Mutations in a minibinder against an SCP domain-containing protein from Allacma fusca

A tryptophan lies midway along an accessible strand of the target, an SCP domain-containing protein from Allacma fusca. The 80-residue starting binder pairs its second strand with that strand and lays its second helix alongside. All structures are computed, and whether a mutation strengthens, weakens or maintains binding is likewise calculated, not measured.

Target: MKILFILCSLVVLSGAQYGLNKDMLAQHNNARVKHQVGVLSIGNPLVANATECAKYYAKNNKIDHSCSGNKGYGENLAWYMSSNGPPKQQDAANKAFSGWYNEVEFYDYNTGKTKVQGKAIGHFTQVVWKSSQQVGCGTAENAGEKKTFTCCLYSPPGNYEGEYTKNVFPIK

Starting binder: MIEISVQVIDEEGNVVQFSLEDIELLDGEGPIPLELAKKLEEAGDDEEAVEEIIEEIEKLARELLKKNPSISVLLQIQRR

Folding the sequences together gives this model.
């Protein structure tokens, strides 16, 4: 009986997690192909940890990278807020990805830094980071705050200082 | 370094900006008033200061949503 429970734990990518991660993987890999880097694969431990982190952030209404489950991984975070209640999982994930990737507008490929002082670029650079191989994402709602949190984890992590120009390439 | 990005999104999915003339709570070039932008630069890596700034952004986001319930707000954060 213990063996069966262990095997069930190892096969835990639910239908909702599968759909979310299939779509997020497709969005990442569409961007990565454009930026001349290899595709990612889904890491099931990353999906589990990203789901736990999204729940942690939603429960505590925090967005600060403090989730212990992100240790050793790169992390992209967002919340999406609407007056009609927490946005649905797929809508929140799509907005998170779009917001992360659209930082490409501010990225300087020659310096590995922002072209516009004060504009973030680190979400985009993690999305397209050449040496990252796996991604896993999760969402969680906070109904009271009308937010949905999206967390993606990456392995190996990106955004190492001094490593940007050799991991982030222009669109071809 | 702690990076924060905030976007106001209309019902059609477009990123929009509100000016001081439209909403007195927004000062400067975007959904983050000039005063908050200066606070973000000054906070650097101070986690408590960044947390307070995020709380101010949330307050402004709720006020924007009350005045224009068809918009939505996206906040994202990165540590580099």

Target residues are named by letter and number, such as that tryptophan, W79. Binder residues are called positions.

The first mutant has Q to M at position 7, which grazes G99, and L to F at position 60, which has no lasting target contact. Predicted binding deteriorates. The methionine rests on G99 and the phenylalanine gains no partner, so the contacts do not explain the decline.

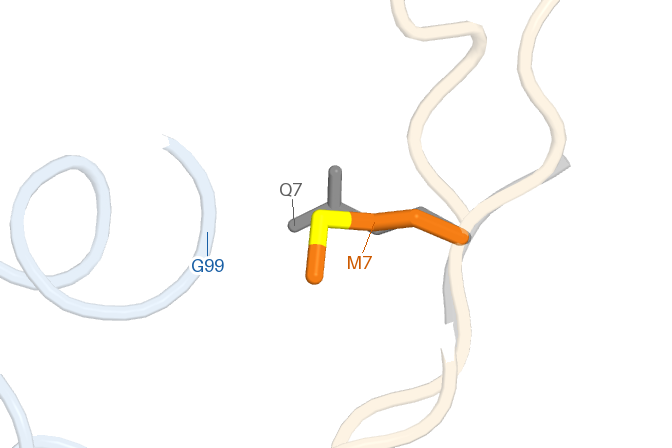
Q to M at position 7 near G99, with the old side chain gray, the new one orange and target residues blue. Throughout, dashed lines are the polar contacts of just the one model drawn; some don't hold up in repeat predictions, and the text doesn't count them.

Next come I to F at position 9, against Y80 and K95, and I to Y at position 77, against I63, H65 and L77. The pair produces tighter modelled binding and is carried forward. Phenylalanine keeps the same partners, while tyrosine also reaches D64. The backbone at position 77 loses its hydrogen bond to H65, but position 78 gains one. Either ring may cover the surface more fully than isoleucine.

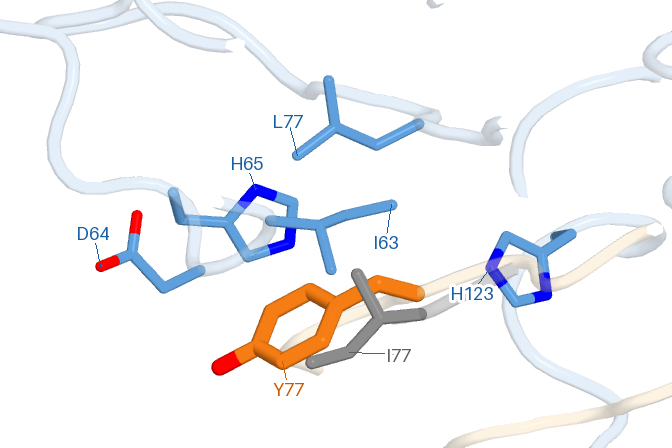
I to Y at position 77, with I63, D64, H65, L77 and H123.

F to M at position 9, on Y80 and K95, accompanies Q to E at position 78, whose amide hydrogen-bonds to H65, N76 and the backbone of E75 and G122. In this mutant, predicted recognition is far poorer. Methionine retains both neighbors, but glutamate trades those bonds for one to N159. A carboxylate cannot donate hydrogen bonds to backbone carbonyls, which likely contributes.

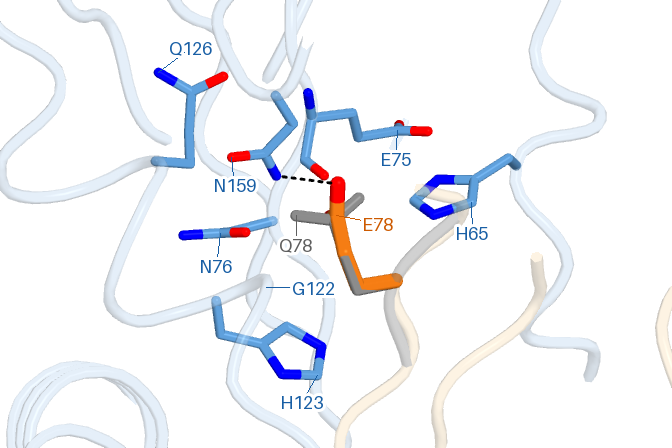
Q to E at position 78, with H65, E75, N76, G122 and N159.

Another mutant combines E to Q at position 3 (bonded to the I121 and G122 backbone), F to V at position 9 (on Y80 and K95), P to F at position 69 (backbone bonded to S83) and R to K at position 80 (bonded to Y164). The model estimates greatly diminished binding. It cannot place the binder reliably, so the cause is unresolved.

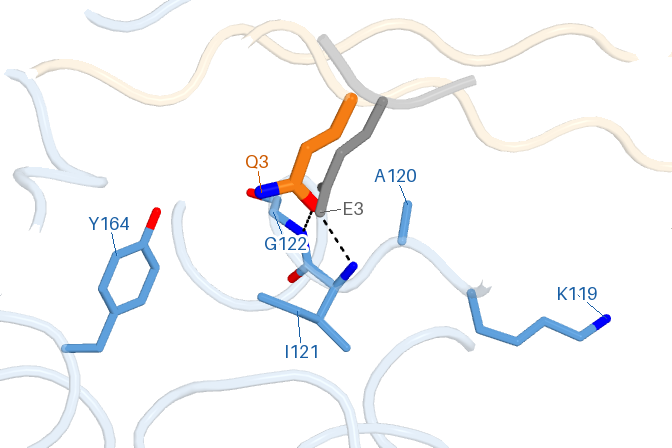
E to Q at position 3, with A120, I121 and G122.

Q to H at position 76, which hydrogen-bonds to E103 and the G99 and W100 backbone, is assessed with R to I at position 80, which touches I121, N159 and Y164. The binder is predicted to underperform the best design so far by a wide margin. Histidine still meets G99, W100 and H123 without those bonds, and isoleucine only skims the target. An ill-fitting ring or the lost hydrogen bond to Y164 could be responsible.

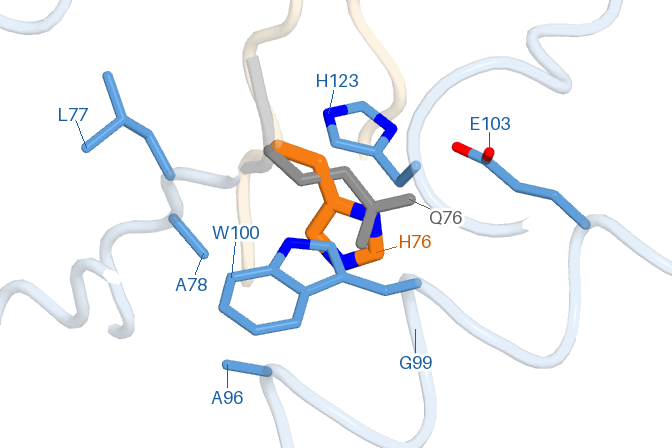
Q to H at position 76, with G99, W100, E103 and H123.

The next mutations are I to L at position 54 (on I63), E to R at position 58 (on W79, salt-bridged to K147), A to L at position 61 (on M81) and L to Y at position 75 (on I63 and W79). Computed affinity stands far below that of the best design so far. Tyrosine keeps its partners and position 61 meets W79, but position 54 leaves I63, arginine approaches the like-charged K62, and position 62 loses M81 and E145. Added bulk may displace the helix.

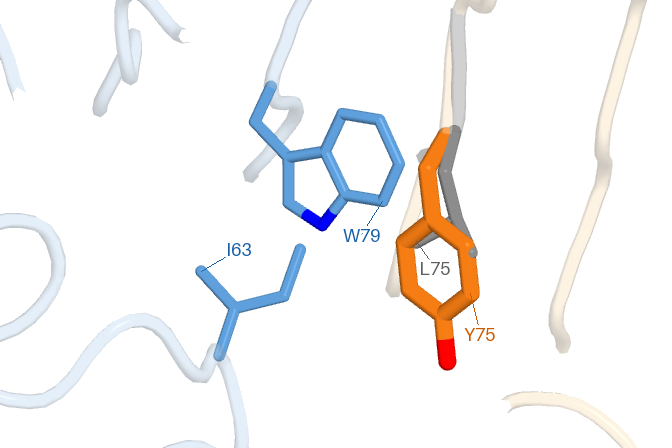
L to Y at position 75, with I63 and W79.

Q to M at position 7, beside G99, returns with F to V at position 18 (off the interface), R to K at position 62 (on M81, salt-bridged to E145) and Q to L at position 76 (bonded to G99, W100 and E103). Predicted binding improves, and all four are kept. Lysine preserves its contacts, positions 7 and 18 gain none, and leucine lies on G99 and W100 without hydrogen bonds. Nonpolar packing apparently suffices there, although no single mutation can be credited.

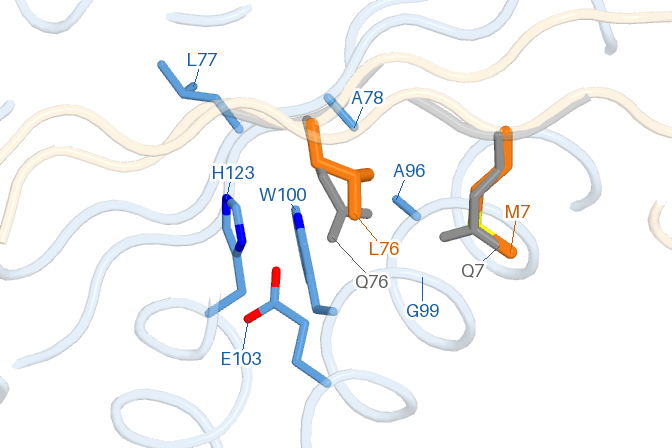
Q to L at position 76 and Q to M at position 7, with G99, W100, E103 and H123.

K to M at position 62, the partner of M81 and E145, joins V to L at position 73, which rests on W79. The result is much weaker modelled binding. Both positions still contact M81, but the salt bridge and the W79 packing disappear, and either loss could matter.

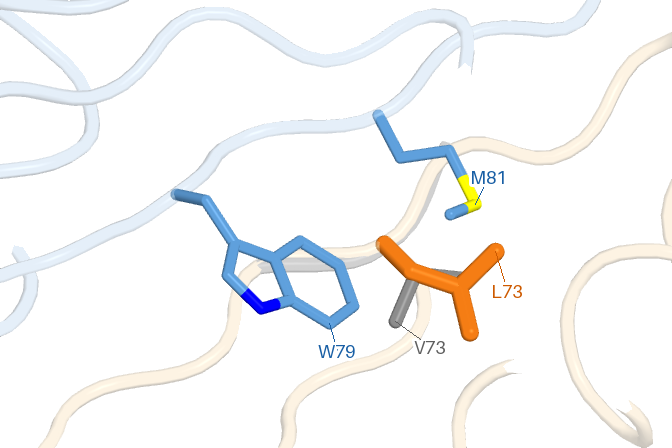
V to L at position 73, with W79 and M81.

A further mutant has E to D at position 58 (bonded to N61 and K147), L to M at position 65 (on M81), L to H at position 75 (on I63 and W79) and Y to W at position 77 (on I63, D64, H65 and L77). Its predicted recognition of the target is much poorer. The first three keep their main partners, but tryptophan loses both packing and backbone pairing with L77. The larger ring may distort the strand, and polar histidine may suit its hydrophobic neighbors badly.

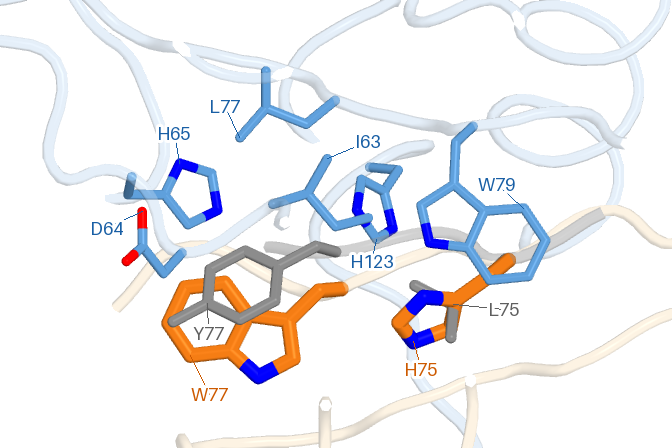
Y to W at position 77 and L to H at position 75, with I63, D64, H65, L77 and W79.

L to H at position 76, on G99 and W100, is paired with Q to R at position 78, bonded to N76 and G122. The model estimates sharply diminished binding. Yet histidine adds hydrogen bonds to E103 and H123, and arginine to E75 and Q126. The contacts offer no clear explanation, though burying these polar groups may cost more than the bonds repay.

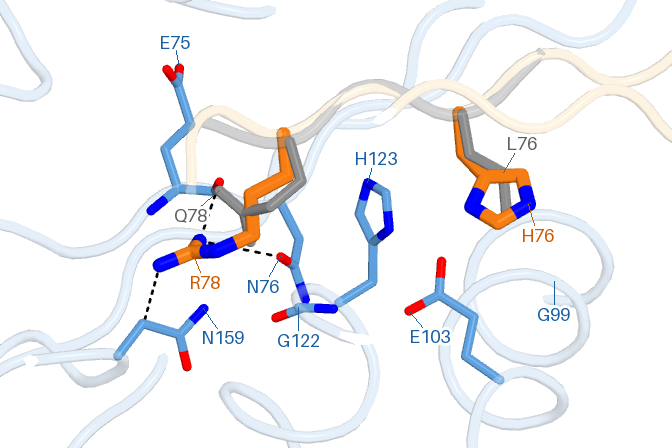
Q to R at position 78 and L to H at position 76, with E75, N76, E103, G122 and H123.

E to R at position 58, the partner of N61 and K147, is assessed with L to A at position 76, on G99 and W100. The binder is predicted to perform about like the best design so far, and neither mutation is kept. Arginine forms a salt bridge to E145, alanine touches H123, and position 7 settles on G99 and N102. One charge pair may substitute for the other, or the mutations may offset each other.

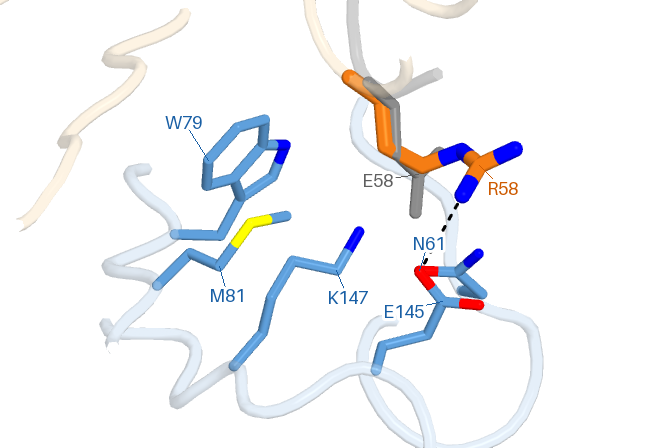
E to R at position 58, with N61, E145 and K147.

Next are E to W at position 3 (on A120, bonded to I121 and G122), G to P at position 13 (brushing K95), I to P at position 54 (on I63) and L to E at position 65 (on M81). Expected affinity falls far below that of the best design so far, and no dependable binding arrangement emerges. Proline within a helix and a charge against M81 are plausible liabilities.

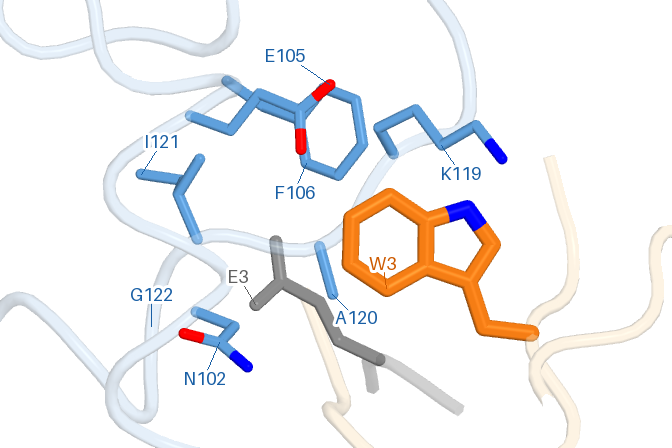
E to W at position 3, overlaid on the earlier design's pose, with F106, A120, I121 and G122.

F to Y at position 9 (on Y80 and K95) and P to K at position 69 (backbone bonded to S83) come with L to K at position 75 (on I63 and W79) and Q to E at position 78 (bonded to N76 and G122). Predicted binding deteriorates severely. The binder's placement is too uncertain to read contacts, but charges at positions 75 and 78 may be costly to bury.

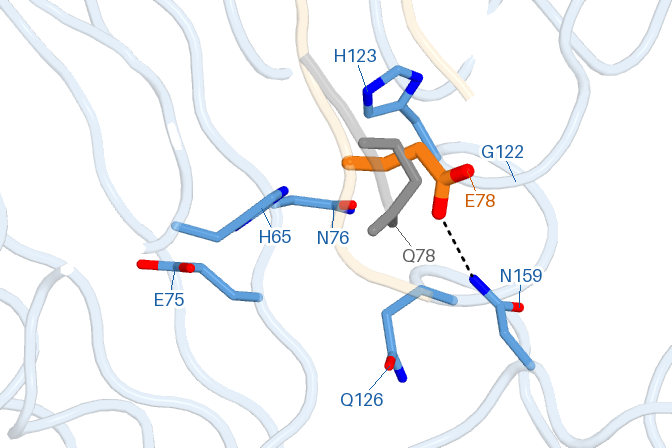
Q to E at position 78, with E75, N76, G122 and H123.

I to R at position 23 and E to A at position 51 alter residues without lasting target contacts. They produce tighter computed binding and are carried forward. Neither new residue engages the target, so the contacts leave the gain unexplained. An effect on the binder's fold or overall charge is possible.

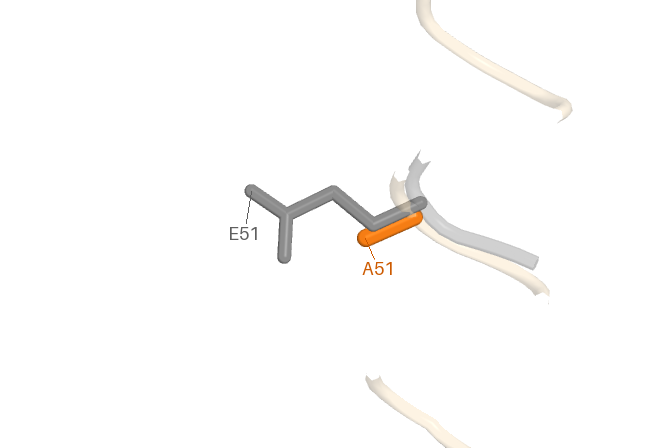
E to A at position 51, with no target residue near enough to draw.

G to Y at position 13 (brushing K95) is combined with P to T at position 69 (backbone bonded to S83), L to I at position 74 (on Y80 and K95) and R to L at position 80 (on N159, bonded to Y164). Predicted recognition is poorer. Tyrosine lies against K95 and isoleucine adds A78, but the lost hydrogen bonds to S83 and Y164 may outweigh that packing.

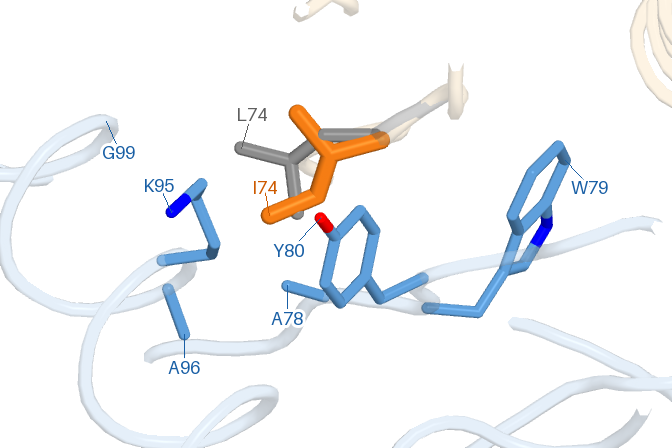
L to I at position 74, with A78, Y80 and K95.

The best design overall carries M at position 7, F at 9, V at 18, R at 23, A at 51, K at 62, L at 76 and Y at 77. It is predicted to bind far better than the starting binder, with a confidently modelled interface.

Final binder: MIEISVMVFDEEGNVVQVSLEDRELLDGEGPIPLELAKKLEEAGDDEEAVAEIIEEIEKLAKELLKKNPSISVLLLYQRR

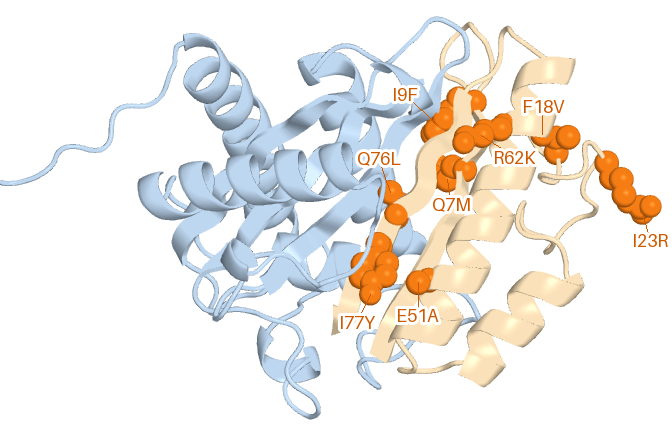
The final complex, with the target pale blue, the binder pale orange and side chains that differ from the start as orange spheres.

Because mutations always come in groups, preferences at single positions remain inferences. The predictions favor a strand whose backbone at positions 73, 75 and 77 pairs with M81, W79 and L77, bearing valine, leucine and tyrosine respectively. They favor leucine at position 76, where alanine also seems tolerated, and phenylalanine at position 9 against K95. The preferred polar anchors are glutamate at position 3 for the I121 and G122 backbone, glutamine at position 78 for E75, N76 and G122, and arginine at position 80 for Y164. On the helix, they favor hydrophobic side chains at positions 54 and 65 over I63 and M81, a positive charge at position 62 for E145, and a salt bridge from position 58. They disfavor designs with histidine at position 76, either charge at position 78, polar or larger residues at position 75, tryptophan at position 77 or an aliphatic residue at position 80.